User: The target is a DUF1569 domain-containing protein from Winogradskyella: MKQLDKLQELLSEIEKHIPNFEVQNSKVSKSSIGWHLDHSLKVVNGILGVLDENPNPNKKPLKLLGRLFLFFGYIPRGKGTAPKVVRPPEHILLIDIEQQLDDAKAKANQLHQIAESAMFTHPYFGSLSKKQSIRFIEVHTKHHLKIIDDILNKNPS

The starting design is a 67-residue minibinder: SDEEIQKQMKALQAKVGKLFAGDPLAARLAMRVLEIIAKDGDLDLDDFDFTPEEKEKFMAAFKKLLQ

Where does it sit?

Reply: Its three helices and a loop meet a hydrophobic stretch of the target comprising Leu64, Leu68, Phe69, Phe71, Phe72 and Tyr74. Target Arg67, Lys131 and Arg135 add positive charge nearby. Every structure and outcome here reflects how a prediction model sees the interface, and none comes from a laboratory measurement.

User: Taking the best design so far as the baseline, how does I37L with L66Y fare?

Reply: Binder Ile37, in helix 2, rests against target Arg67 and Phe71, while Leu66, in helix 3, meets target Phe69, Tyr74 and Pro76. The pair is predicted to be tolerated, with no gain, so the baseline stays. Leu37 reaches target Leu68 and makes a backbone hydrogen bond to Arg67, and Tyr66 trades target Tyr74 for Tyr124. These exchanges may roughly balance.

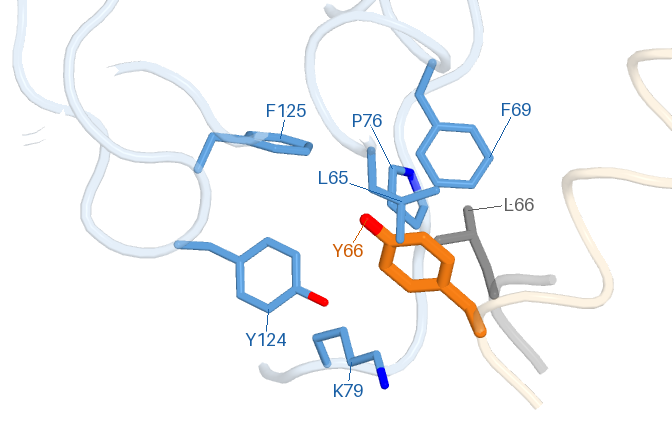
L66Y near target Phe69, Pro76 and Tyr124, with the old binder overlaid on the new pose, the old side chain gray, the new one orange and target residues blue. Each close-up shows one of several predicted models, with close polar atoms joined by dashes; the description keeps to bonds found in a majority of the models.

User: What about I37V with F58L?

Reply: Ile37 again starts against target Arg67 and Phe71, and Phe58, in helix 3, lies on target Phe72. This mutant is a large predicted gain and becomes the baseline. Val37 touches target Leu68 and Phe71, with a backbone hydrogen bond to Arg67. Leu58 keeps target Phe72, which binder Val33 now also reaches. Smaller side chains may let the helices settle better, but neither substitution can take sole credit, and Leu37 makes similar contacts without a gain.

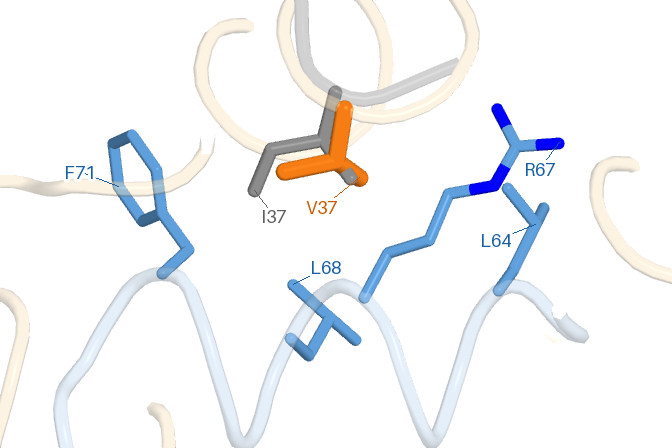
I37V among target Leu64, Arg67, Leu68 and Phe71.

User: And A38R, one position along?

Reply: Ala38 hydrogen-bonds through its backbone to target Arg67. The substitution is predicted to be damaging. Arg38 keeps that bond and touches target Leu64, but helix 1 contacts shift toward target Leu62, and binder Met59 loses target Tyr74. The long side chain may disturb how the binder sits.

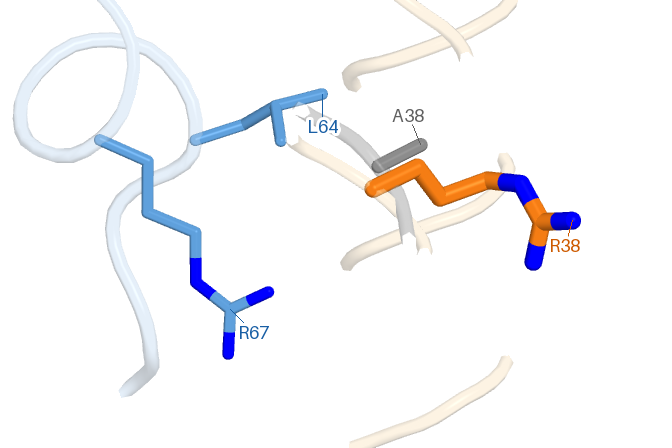
A38R beside target Leu64 and Arg67.

User: What does D44T do?

Reply: Asp44, in the loop after helix 2, forms salt bridges with target Lys6 and Arg135 but also lies near the negative Glu138. Threonine is predicted to be advantageous and is carried forward. It still rests on target Arg135, without either salt bridge. Relief from like-charge repulsion may outweigh those bridges, which often contribute little when exposed to water.

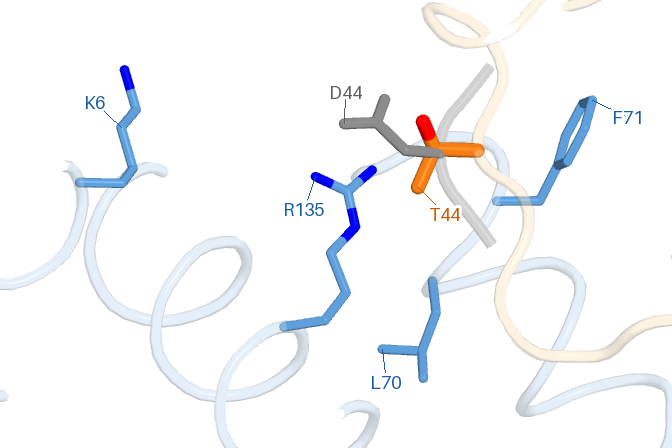
D44T with target Lys6, Phe71 and Arg135.

User: How does V37Y compare?

Reply: Val37 nestles among target Arg67, Leu68 and Phe71. The result is a large predicted loss. Tyr37 hydrogen-bonds to the backbone of target Arg67 but gives up Leu68, while binder Val33, Leu34 and Ala38 each lose a contact. The ring probably needs more room than is available, displacing helix 2.

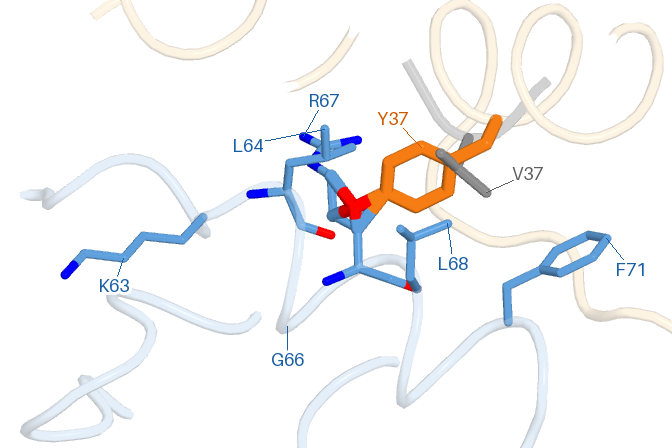
V37Y among target Arg67, Leu68 and Phe71.

User: Suppose Q8E and L45F come together.

Reply: Gln8, in helix 1, touches target Lys63 and Leu64 and hydrogen-bonds to the latter's backbone. Loop residue Leu45 lies against target Phe71, their backbones hydrogen-bonded. The predicted effect is neutral, and neither substitution is kept. Glu8 adds a bond to the backbone of target Leu65, and Phe45 touches target Phe71 and Phe72 with its backbone bond intact. Both seem to preserve the original roles.

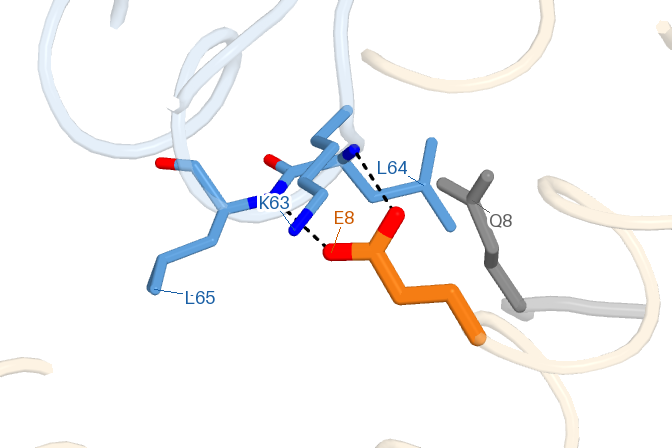
Q8E beside target Lys63, Leu64 and Leu65.

User: What happens with I36V and F62V?

Reply: Ile36, in helix 2, only grazes target Phe71, whereas Phe62, in helix 3, spans target Leu68, Phe69, Phe72 and Tyr74. Together the substitutions are predicted to be damaging. Val36 has no lasting contact, and Val62 retains only target Phe72. Removing the ring from this hydrophobic cluster is the likelier cause, although the mutant does not separate the two changes.

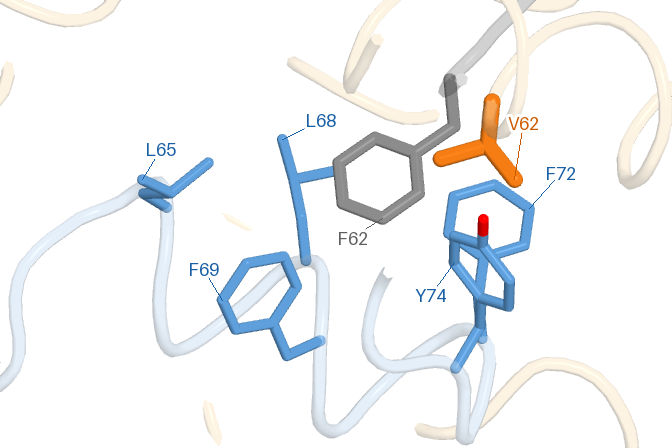
F62V facing target Leu68, Phe69, Phe72 and Tyr74.

User: And D42S with F62K?

Reply: Loop residue Asp42 leans on target Lys131, and Phe62 covers that same cluster. This combination is predicted to be severely damaging. The binder cannot be placed reliably, so its new contacts are unknown. Burying a charged lysine among nonpolar side chains is a plausible cause, though Ser42 could contribute.

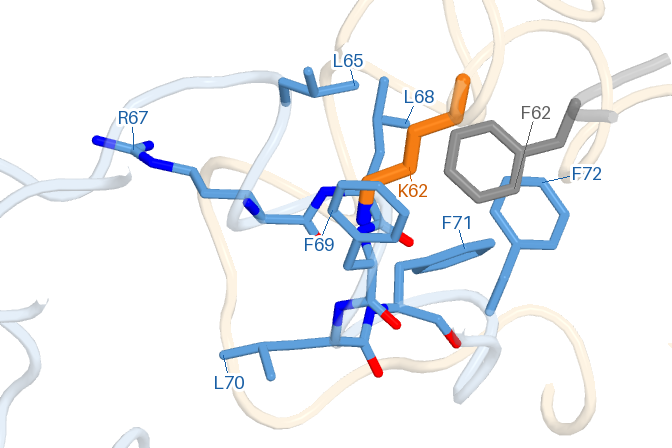
F62K near target Leu68, Phe69 and Phe72, with the mutant superimposed on the earlier design's pose.

User: What comes of F48V?

Reply: Phe48, in the loop before helix 3, touches target Phe71. Valine brings a predicted gain and joins the baseline. It touches the same residue, so the contacts do not explain the improvement. Perhaps a compact aliphatic group fits there more easily than a second ring.

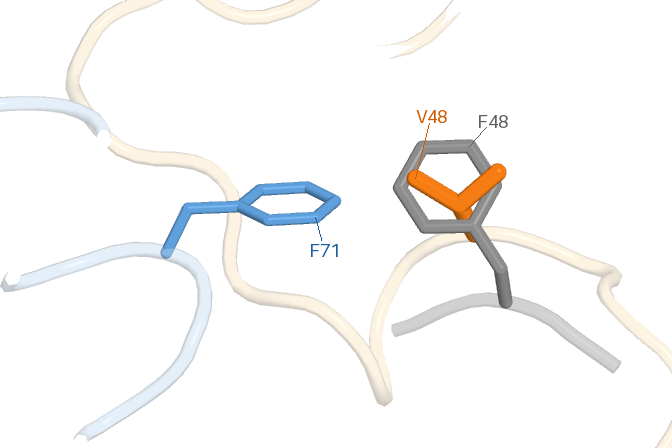
F48V next to target Phe71.

User: Then V48I?

Reply: Val48 has target Phe71 as its only partner. Isoleucine is predicted to be tolerated without improving matters, so valine stays. The contact persists, suggesting that either branched side chain suits this spot.

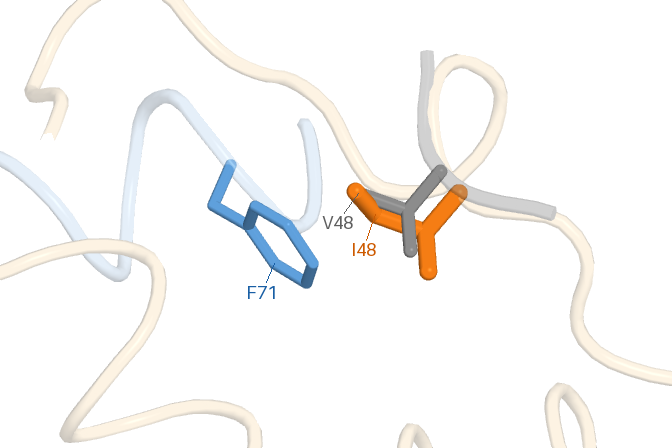
V48I beside target Phe71.

User: How about E4Q?

Reply: Glu4, early in helix 1, makes no consistent contact with the target. The prediction is essentially unchanged, as is the baseline. Gln4 finds no partner either, so this charge appears to matter little.

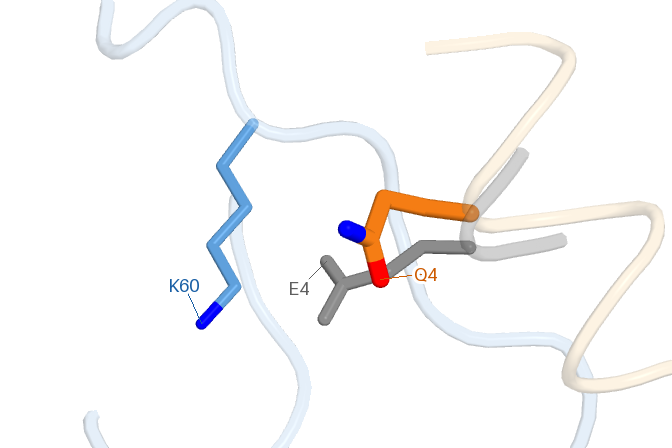
E4Q with target Lys60.

User: What is the effect of Q8K?

Reply: Gln8 lies along target Lys63 and Leu64, bonded to the Leu64 backbone. Lysine gives a predicted loss. It merely brushes target Leu64, the hydrogen bond disappears, and binder Ile5 loses that leucine too. Glutamine and glutamate can both accept a hydrogen bond from a backbone amide, while the lysine side chain cannot, which probably explains the difference.

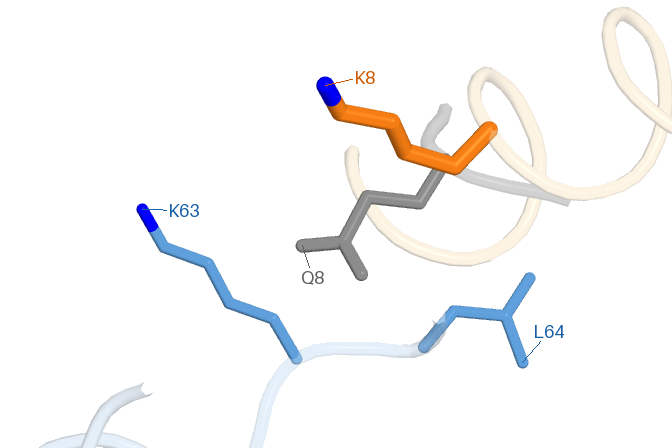
Q8K near target Lys63 and Leu64.

User: What about D42A alone?

Reply: Asp42 sits against target Lys131. Alanine is predicted to be tolerated, though it is not adopted. It keeps the contact, so the carboxylate seems dispensable. That points further toward Lys62 as the problem in the D42S and F62K mutant.

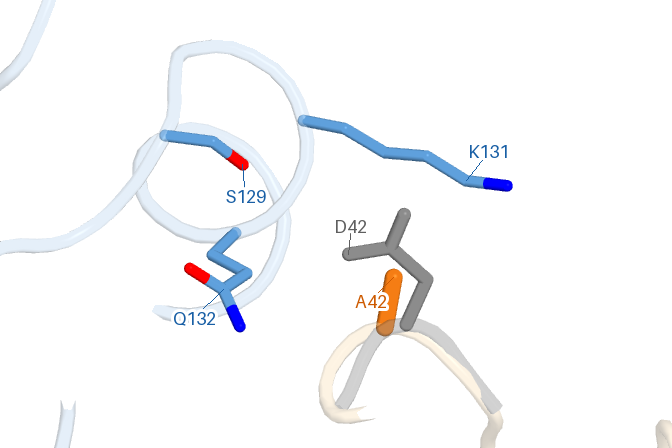
D42A alongside target Ser129, Lys131 and Gln132.

User: How does V37R turn out?

Reply: Val37 contacts target Arg67, Leu68 and Phe71. Arginine is predicted to be strongly damaging. It bonds to the backbone of target Arg67 but packs only against Phe71, and binder Ile5 and Gln8 lose contacts as well. As with tyrosine, excess size is the likely problem, perhaps compounded by positive charge beside target Arg67.

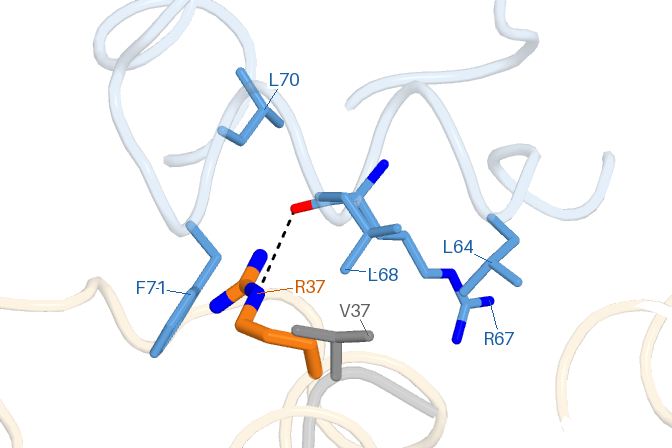
V37R among target Leu64, Arg67, Leu68 and Phe71.

User: And S1V combined with A38Q?

Reply: Ser1, at the binder's tip, skims target Pro61, and Ala38 has its backbone bond to target Arg67. The outcome is a predicted loss. Val1 has no stable contact, and Gln38 keeps the bond. Helix 1 contacts shift toward target Leu62, as with A38R, which suggests that a longer residue at 38 is responsible without excluding S1V.

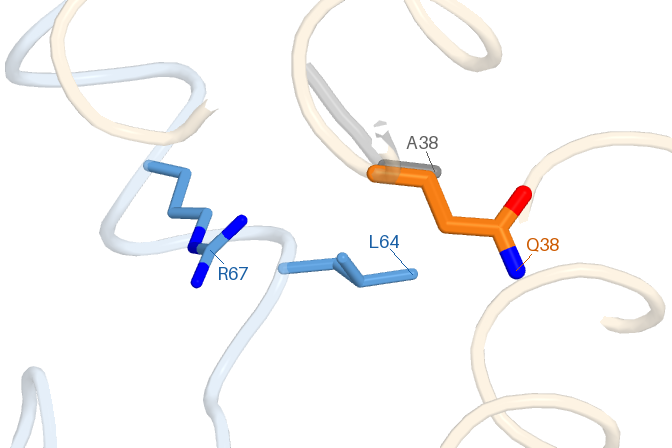
A38Q beside target Leu64 and Arg67.

User: What does M9V change?

Reply: Met9, in helix 1, rests on target Leu64. Neither gain nor loss is predicted, so methionine remains. Val9 holds the same contact, while binder Ile5 moves from target Leu64 to Lys63 and Arg67. A shorter hydrophobic side chain apparently suffices.

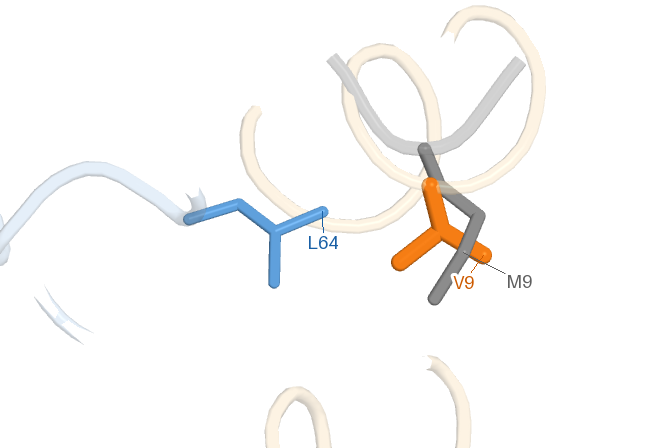
M9V next to target Leu64.

User: And Q6L in the same helix?

Reply: Gln6 has no regular partner on the target. Leucine is predicted to be tolerated and leaves the baseline as it is. It also stays out of contact, which probably explains the indifference, despite some reshuffling around binder Ile5 and Val37.

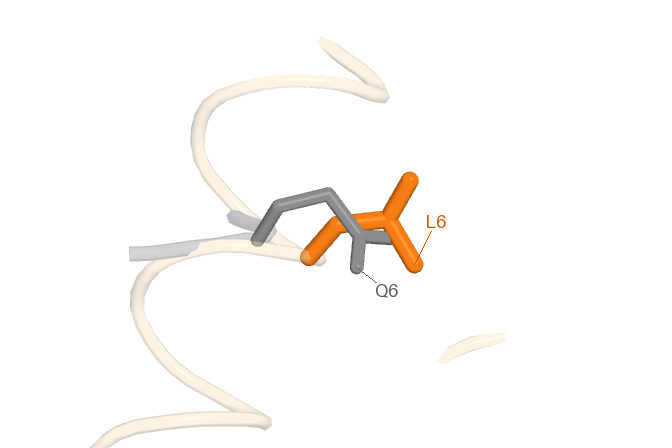
Q6L, with no target residue near enough to show.

User: How does L58I fare?

Reply: Leu58 lies on target Phe72. Its isomer is predicted to be damaging. Ile58 retains that contact, but binder Met59 loses target Tyr74 and binder Leu66 loses target Pro76. Branching closer to the backbone may tilt helix 3 away from those partners.

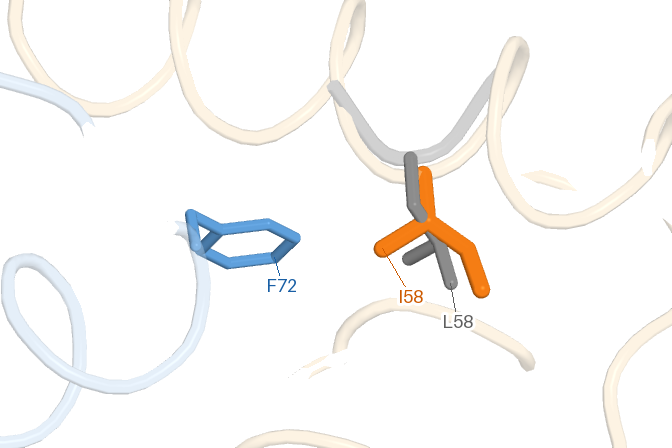
L58I against target Phe72.

User: What about L43Y?

Reply: Loop residue Leu43 makes only glancing contact with target Phe71. This mutant shows a predicted loss. Tyr43 actually engages that ring more fully, so the contacts leave the result unexplained.

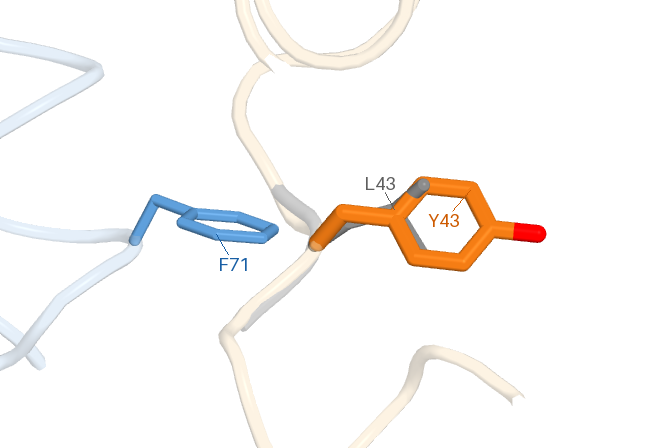
L43Y near target Phe71.

User: Which design is best overall?

Reply: The mutant carrying I37V, D44T, F48V and F58L is a large predicted gain over the start, with a confidently modelled interface. Its sequence is: SDEEIQKQMKALQAKVGKLFAGDPLAARLAMRVLEIVAKDGDLTLDDVDFTPEEKEKLMAAFKKLLQ

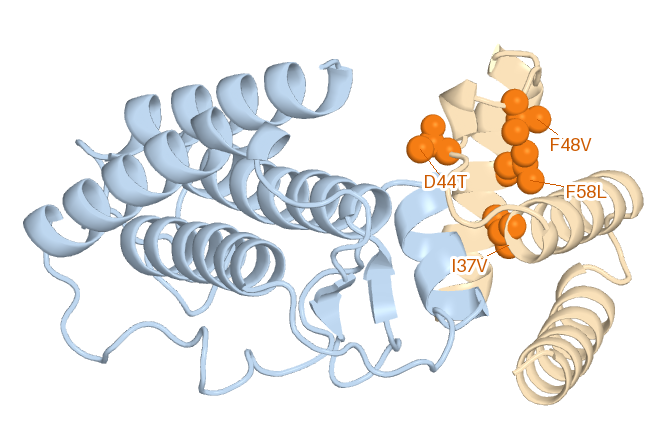
The whole final complex, with the target pale blue, the binder pale orange and side chains that differ from the start as orange spheres.

User: What does this target want from a binder?

Reply: The predictions favor closely fitted hydrophobic side chains around target Leu68, Phe71 and Phe72. On the binder, that means a compact valine at 37, valine or isoleucine at 48, and leucine rather than isoleucine at 58, although the gain from Val37 and Leu58 is seen only jointly. Position 62 appears to need a broad nonpolar group such as phenylalanine.

Around that center, they favor a hydrogen-bond acceptor at binder position 8 for the target's Leu64 backbone, a small alanine at 38, and neutral threonine over aspartate at 44. Leucine or phenylalanine at 45 preserves the backbone bond to target Phe71, and binder positions 4, 6, 9 and 42 accept the substitutions tried.

They disfavor tyrosine or arginine at binder position 37, long side chains at 38, lysine at 8, tyrosine at 43 and, probably, small or charged residues at 62. An added contact is not enough for a predicted gain, so a side chain is best chosen to fit its space while leaving its neighbors' contacts intact.